Shaping a nanobody against an archaeal helix-turn-helix protein

A tyrosine sits in a helix of our target, its broad aromatic side chain flanked by an arginine and an asparagine. The protein is an HxlR-like helix-turn-helix from Archaea, possibly one domain of something larger, and our binder is a nanobody of 118 residues.

The target sequence is MNNPSSCAAQDALSLVSKKWLLLALNSIAVYGTSRYNQLLERLSPISPKGLADVLKLMEDNGLIYKSRNKDSVGYAITSKGSDLDKAALPLLKWSRPFCKDEECSLAVEIDGQLSKSHISK

The starting nanobody is QVQLQESGGGLVQPGGSLRLSCAASGSDDDFDNSGWYRQVPGKERELVATITDSGSTRFADSARGRFTISRGNAKNTVYLQMNNLKPEDTAVYYCWSVYDDDGIEETWGQGTQVTVSS

Structure prediction before any mutation:
């Protein structure tokens, strides 16, 4: 993202257009530090490998990190990730009316309340 | 490190059944997630079935109703029971697992051939 001949906005938009990335980031932002299996359940119908790929991509880009604190083990959001999640919230809210099917796993905070389209226990 | 070994593949007639096994070594106290993927030459590897550490399962549409995925009691073996096999199920079947210990660790098995031919 530091090449003067490439647009930083283009690089950021390429990253956020990756399937599941914004939804996974939002899930961590909303629920806090999250383990792989927790994310897998929340983001159904993402495949196990799809989630692994997205987590690696987010970690490689500084959006999340693996916390190994005994009080909080799992993937935690960074300040960069939190800024991106906040910047993406209008887009996520705009997309909510398209959530008619079993493949929509959206955990967008609305009015300070947790909102989920497909998350169950 | 987890290492995976598949077994149970082979040649079977249409309508027949096979049971694939995947043995994992190097289990730990953390959760893992496992599954079966398959690949036909020239095509992308596709999901067949997954099972989470808690026992939740998911299936591709092509497998639902015909295939069952389960774990052994010690959680170091994963089984794929394939019933009512069809020629389009012919593929190399791969066991896959992920461990979330000190980071994401994915492991694939070597693959086992399943051939359904009349």
């Amino acid at each position: 993202m530091n090449n003067p001949s490439s647009c930083a906005a283009q690089d950021a938009l390429s990253l956020v257009s990756k399937k599941w990335l914004l939804l996974a980031l939002n899930s961590i932002a909303v629920y806090g530090t999250s383990r792989y299996n927790q994310l897998l359940e929340r983001l159904s119908p993402i495949s196990p490998k799809g989630l692994a790929d997205v987590l690696k991509l987010m970690e490689d880009n500084g959006l999340i990190y693996k916390s190994r604190n005994k009080d909080s083990v799992g993937y935690a959001i960074t300040s960069k990730g939190s800024d991106l999640d906040k910047a993406a919230l209008p887009l996520l809210k705009w997309s909510r009316p398209f959530c008619k099917d079993e493949e929509c796993s959206l955990a967008v905070e609305i009015d300070g309340q947790l909102s989920k389209s497909h998350i169950s226990k | 490190q987890v290492q995976l070994q598949e077994s149970g593949g082979g040649l079977v007639q249409p309508g027949g059944s096979l049971r694939l096994s995947c043995a994992a070594s190097g289990s730990d106290d953390d959760f893992d997630n496992s599954g079966w993927y398959r690949q036909v030459p020239g095509k992308e590897r596709e999901l067949v079935a997954t099972i989470t550490d808690s026992g939740s399962t998911r299936f591709a549409d092509s497998a639902r109703g015909r295939f069952t995925i389960s774990r052994g009691n010690a959680k170091n073996t994963v089984y794929l029971q394939m019933n009512n096999l069809k020629p389009e199920d012919t593929a190399v079947y791969y066991c896959w697992s992920v461990y979330d210990d000190d980071g994401i660790e994915e492991t694939w098995g070597q693959g086992t051939q399943v051939t359904v031919s009349s």

None of these binders has been made or tested, and every structure and binding effect is a prediction. We compare each variant with the best design so far, the parent sequence. Numbering runs sequentially along each chain, with no antibody scheme. The residues we replace are always the binder's, and those they touch are the target's.

We begin with Gly103→Phe in CDR3. The glycine has no contacts to describe, because the starting nanobody cannot be placed reliably on the target. This replacement is predicted to strengthen binding and gives us a new parent sequence. The ring lies against Lys66, Arg68, Gly74 and Tyr75, where the target's strands and an adjoining loop probably offer enough nonpolar surface to anchor it.

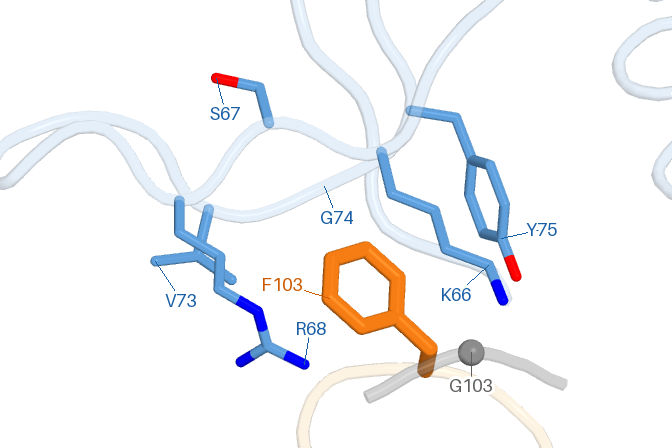
Gly103→Phe beside target Lys66, Arg68, Gly74 and Tyr75, with the old residue gray, the new one orange and the target's residues blue. Each close-up shows one of several predicted models, with close polar atoms joined by dashes; the text goes by what most predictions agree on, which may be fewer bonds.

Next comes Val98→Pro + Asp100→Asn, also in CDR3. The valine rests on Tyr36, while the aspartate only grazes Asn37. Predicted binding weakens sharply, and we keep the parent. No dependable pose remains. Proline may distort the loop by restricting its backbone, although the lost charge could also matter.

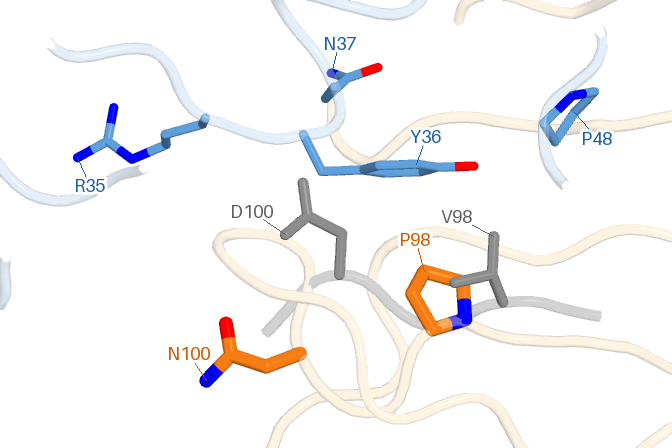
Val98→Pro + Asp100→Asn near target Arg35, Tyr36, Asn37 and Pro48.

Asn33→Tyr + Arg58→Pro + Phe103→Leu changes all three CDRs. Asn33 hydrogen-bonds to Asn37 and touches Pro48, Arg58 lies against Pro45 and bonds to its backbone, and Phe103 covers the strand patch. The variant is predicted to weaken binding greatly and is dropped. With three contact points altered and no reliable pose, we cannot single out a cause.

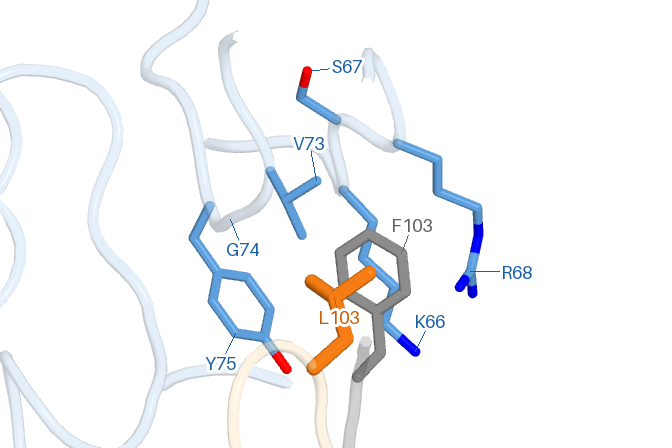
Phe103→Leu with target Lys66, Arg68, Gly74 and Tyr75.

In Val98→Ile + Asp102→Glu + Ile104→Gly, the valine starts on Tyr36, the aspartate pairs with Arg35 and touches Val73, and the isoleucine meets Tyr36 and Ala52. Together these are predicted to strengthen binding, so all three go forward. Ile98 stays on Tyr36, Glu102 keeps the aspartate's partners, and Gly104 hardly reaches the target.

The interesting gains are in the backbone. Binder residues 101 and 102 now form main-chain hydrogen bonds with Asn37 and Tyr36, respectively, and the backbone of 103 bonds to Tyr75. The binder's Glu105 also finds a salt bridge with Lys66. Perhaps the flexible glycine lets the loop settle closer, but its part is not isolated.

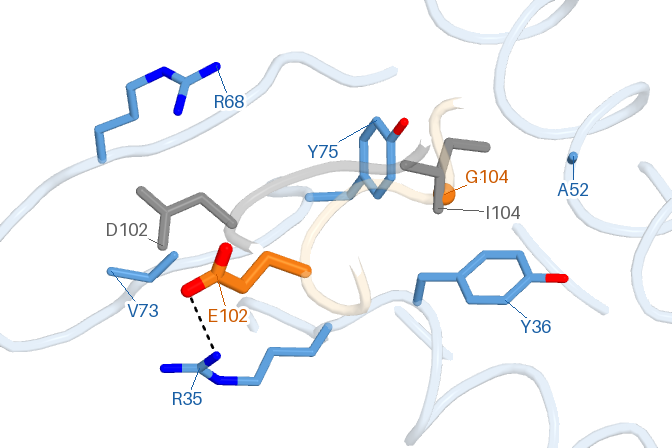
Asp102→Glu + Ile104→Gly near target Arg35, Tyr36, Ala52 and Val73.

Now consider Phe103→Met alone. The ring currently touches Lys66, Arg68, Val73, Gly74 and Tyr75. Predicted binding is essentially unchanged, and phenylalanine stays. Methionine keeps all those partners except Val73, along with the backbone bond to Tyr75. This suggests that the patch needs nonpolar bulk, which need not be aromatic.

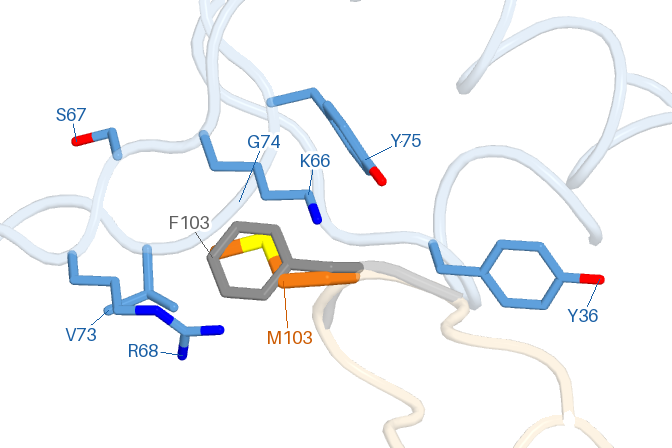
Phe103→Met among target Lys66, Arg68, Val73, Gly74 and Tyr75.

Ile98→Tyr + Asp101→Arg replaces one residue resting on Tyr36 and another that leans on Asn37 and bonds backbone to backbone with both. We see a large predicted weakening of binding and discard the pair. The complex is no longer modelled with confidence. Both side chains grow, so crowding is plausible, though either could be responsible.

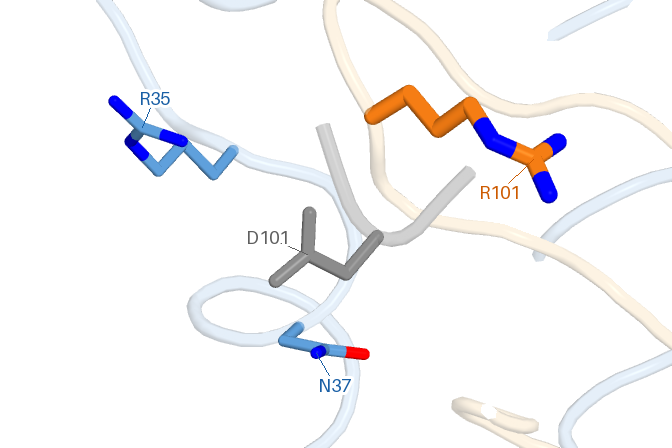
Asp101→Arg, laid onto the parent's pose, beside target Arg35 and Asn37.

We turn to Asp32→Val + Glu102→Arg + Gly104→Arg. Asp32 in CDR1 brushes Asn37, Glu102 engages Arg35, Tyr36 and Val73, and Gly104 skims Tyr36 and Ala52. This combination is predicted to weaken binding severely, leaving the parent in place. There is no trustworthy pose. An arginine facing the target's Arg35 could be repelled, and another in place of glycine might not fit.

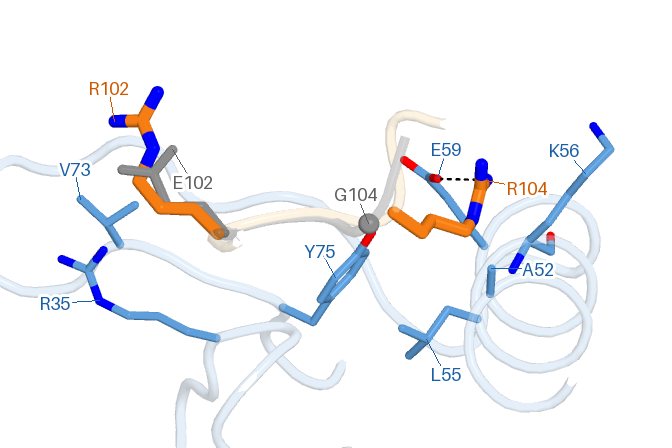
Glu102→Arg + Gly104→Arg with target Arg35, Ala52, Val73 and Tyr75.

Asp101→Lys + Glu106→Gln removes two acids from CDR3. Asp101 makes its main-chain bonds to Tyr36 and Asn37, while Glu106 forms a salt bridge with Lys49 but sits near the negative Asp53. The pair is predicted to strengthen binding and joins the parent sequence.

Lys101 preserves the aspartate's contacts, so a positive charge is acceptable there. Gln106 gives up the salt bridge, touches Ala52 and hydrogen-bonds to Asp53. Turning a repulsion into a hydrogen bond is a likely benefit, though we see it only alongside the lysine.

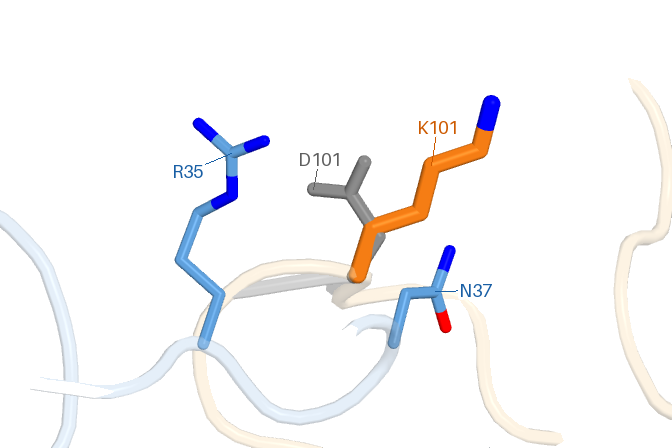
Asp101→Lys next to target Arg35 and Asn37.

With Gly104→Ile + Gln106→Leu, we replace the glycine lying lightly by Tyr36 and Ala52 and the glutamine that meets Ala52 and Asp53. Binding is predicted to weaken drastically, and neither is kept. The pose becomes uncertain. Leucine cannot hydrogen-bond to Asp53, and isoleucine, though accommodated in an earlier parent, may no longer suit the loop.

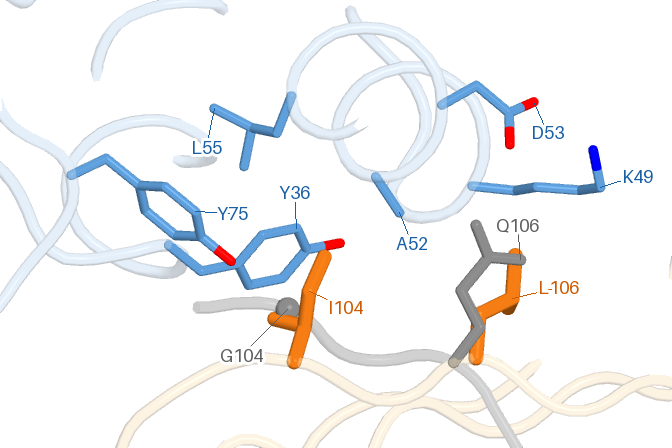
Gly104→Ile + Gln106→Leu near target Tyr36, Lys49, Ala52 and Asp53.

Asn33→Trp + Thr52→Ser takes us to CDR1 and CDR2. The asparagine now touches only Pro48, and the threonine has no lasting contact. Here the predicted effect is to strengthen binding, and we adopt both. Tryptophan spans Leu40 and Pro48, while Ser52 stays out of contact and the binder's Gln106 slips off Ala52. The large ring covering two nonpolar side chains is the likelier contributor.

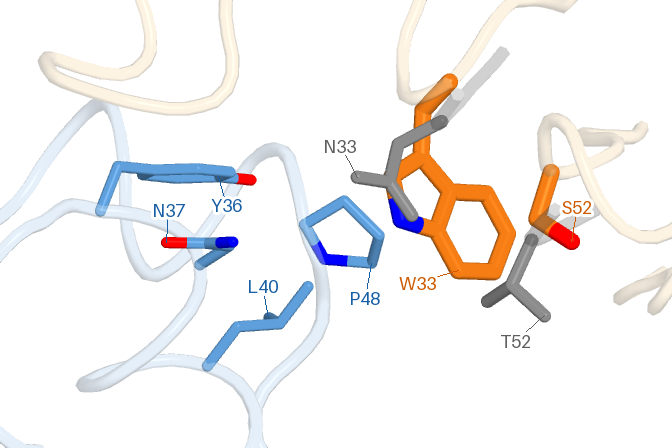
Asn33→Trp + Thr52→Ser with target Tyr36, Asn37, Leu40 and Pro48.

In Arg58→Val + Glu105→Asp, the arginine only skirts the stretch from Pro45 to Pro48, and the glutamate pairs with Lys66. The predicted binding hardly moves, so the parent stands. Valine makes no persistent contact, and the shorter aspartate still reaches Lys66. Apparently either acid can serve that lysine.

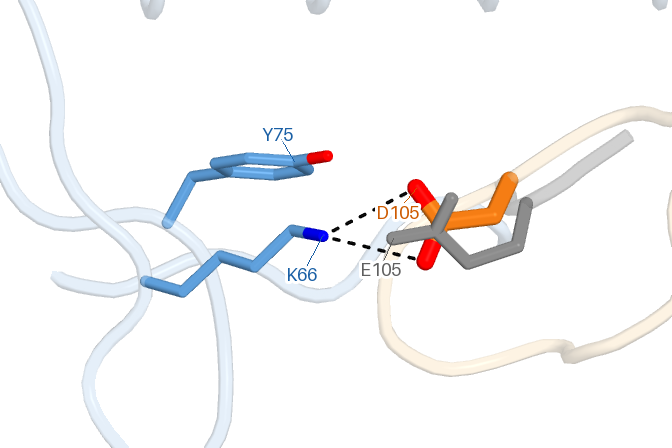
Glu105→Asp beside target Lys66 and Tyr75.

Ile98→Val + Phe103→Asp alters both the contact with Tyr36 and the ring on the strand patch. This is predicted to weaken binding considerably, and we set it aside. Val98 still meets Tyr36. Asp103 gains a salt bridge with Arg68 but leaves Val73 and Gly74.

Nearby, the binder's Glu102 loses Val73 and its backbone bond to Tyr36, while its Asp32 and Asp100 pick up polar contacts along Arg35 to Asn37. Since valine served in an earlier parent, the likelier problem is a charge where nonpolar cover had been, a loss the new polar contacts do not seem to repay.

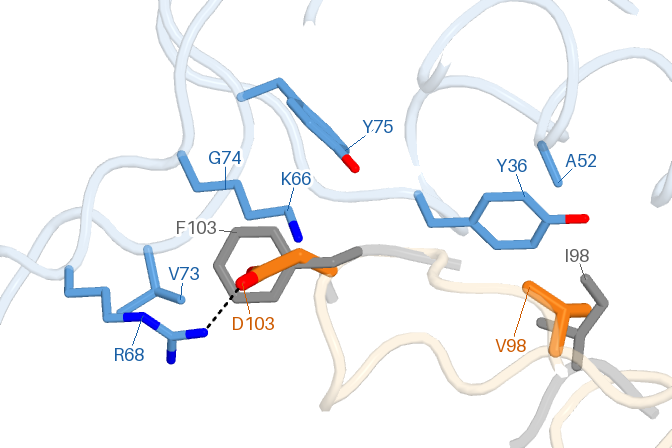
Ile98→Val + Phe103→Asp with target Tyr36, Lys66, Arg68 and Tyr75.

Next is Asp32→Phe + Ser56→Lys. The aspartate makes only glancing contact with Tyr36, and the serine in CDR2 has no regular partner. These replacements are predicted to strengthen binding and are carried forward. Phe32 settles against Tyr36, Asn37 and Leu40, while Lys56 remains unengaged. The binder's Gln106 returns to Ala52, and its Glu102 regains a salt bridge with Arg35 that had lapsed. The ring probably helps by extending the nonpolar cover beside the binder's Trp33.

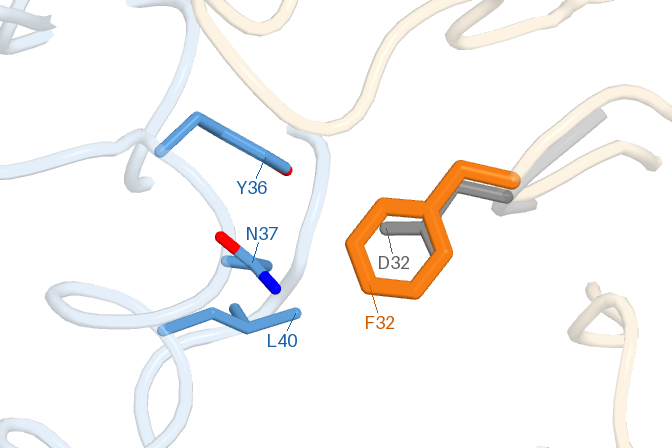
Asp32→Phe against target Tyr36, Asn37 and Leu40.

Arg58→Lys changes a residue that, in this parent, bonds to the backbone of Pro45 and lies against Ser47 and Pro48. It makes no appreciable difference to predicted binding, and we retain arginine. Lysine holds none of those contacts steadily, so they seem to contribute little.

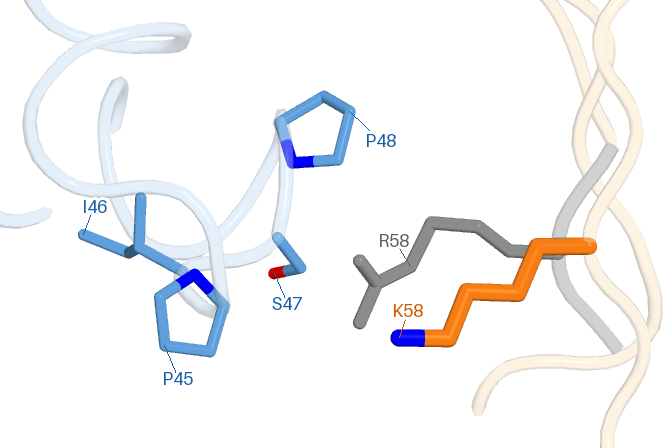
Arg58→Lys by target Pro45, Ile46, Ser47 and Pro48.

For Ile98→Leu + Phe103→Gln, we again start with isoleucine on Tyr36 and the ring across the strand patch. A large weakening of binding is predicted, and the parent is kept. Leu98 touches Tyr36 and adds Pro48. Gln103 holds Lys66 and Tyr75 but loses Arg68, Val73 and Gly74. A polar amide probably suits this surface poorly, although leucine's different branching may share the blame.

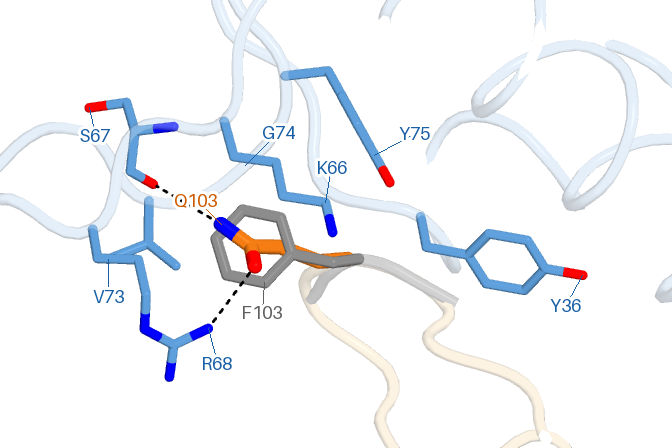
Phe103→Gln among target Lys66, Arg68, Val73, Gly74 and Tyr75.

Phe103→Gly, on its own, removes the side chain that covers those same target residues. It is predicted to weaken binding and is not adopted. At 103, only the backbone bond to Tyr75 survives. The binder's Lys101 also loses its main-chain bond to Tyr36, though Glu102 gains a hydrogen bond to the backbone of Val73. The ring evidently matters, even if the rest of the interface can now hold a pose without it.

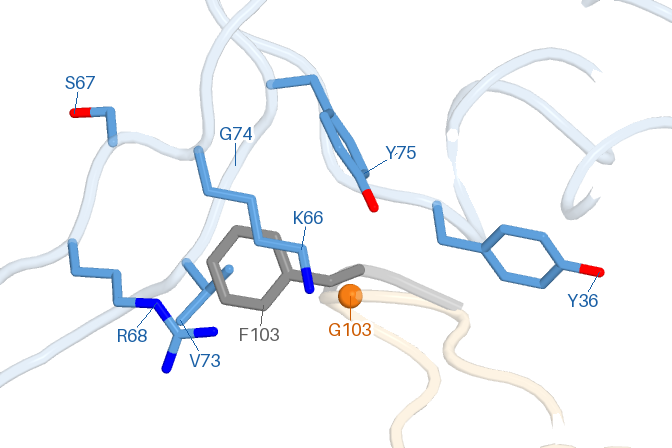
Phe103→Gly with target Tyr36, Lys66, Arg68, Val73 and Tyr75.

Glu102→Asp + Phe103→Gly pairs that removal with shortening the acid that engages Arg35, Tyr36 and Val73. Predicted binding weakens here too, and the parent remains. Asp102 reproduces the glutamate's contacts, while Gly103 keeps just its bond to Tyr75, so the missing ring is the probable cause.

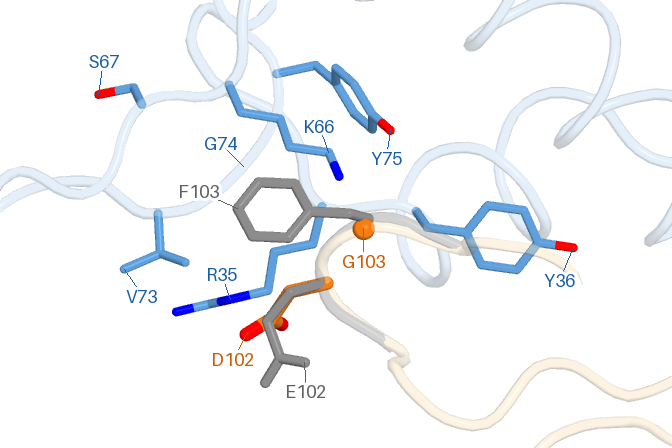
Glu102→Asp + Phe103→Gly near target Arg35, Lys66, Val73 and Tyr75.

Glu102→Ala trims away the side chain that pairs with Arg35 and touches Val73. The prediction leaves binding about where it was, and glutamate stays. Alanine retains only the main-chain bond to Tyr36. The salt bridge therefore appears dispensable, perhaps because water competes well for both charges.

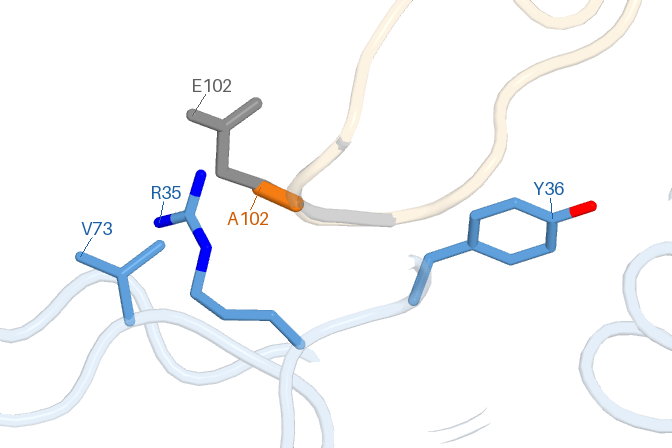
Glu102→Ala beside target Arg35, Tyr36 and Val73.

Our best design is thus the parent sequence formed when Asp32→Phe + Ser56→Lys joined the earlier accepted replacements. It has a confidently modelled interface and is predicted to bind far more strongly than the starting nanobody.

Its sequence is QVQLQESGGGLVQPGGSLRLSCAASGSDDDFFWSGWYRQVPGKERELVATISDSGKTRFADSARGRFTISRGNAKNTVYLQMNNLKPEDTAVYYCWSIYDKEFGEQTWGQGTQVTVSS

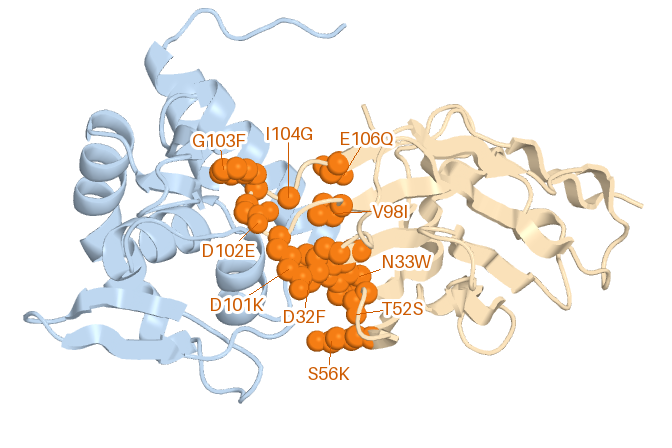
The whole final complex, with the target pale blue, the binder pale orange and side chains that differ from the start as orange spheres.

So what does this target want? The predictions favor a large nonpolar side chain at binder position 103, phenylalanine or methionine, over the patch from Lys66 to Tyr75. They favor aromatic rings at 32 and 33 to cover the target's Tyr36, Leu40 and Pro48, and isoleucine at 98 against Tyr36, though each arrived with other replacements. The binder's unchanged Tyr37, Trp96 and Trp108 complete the packing around the target's Lys49.

They also favor a CDR3 whose backbone at 101 to 103 bonds to the target's Tyr36, Asn37 and Tyr75, with glycine at 104, an acid at 105 for Lys66 and a neutral hydrogen-bond donor at 106 for Asp53. The side chains at binder positions 58 and 102 offer some freedom. On the evidence of combined replacements, be wary of proline at 58 or 98, tyrosine at 98, arginine at 102 and bulk at 104. Above all, the predictions argue against leaving position 103 bare or making it polar.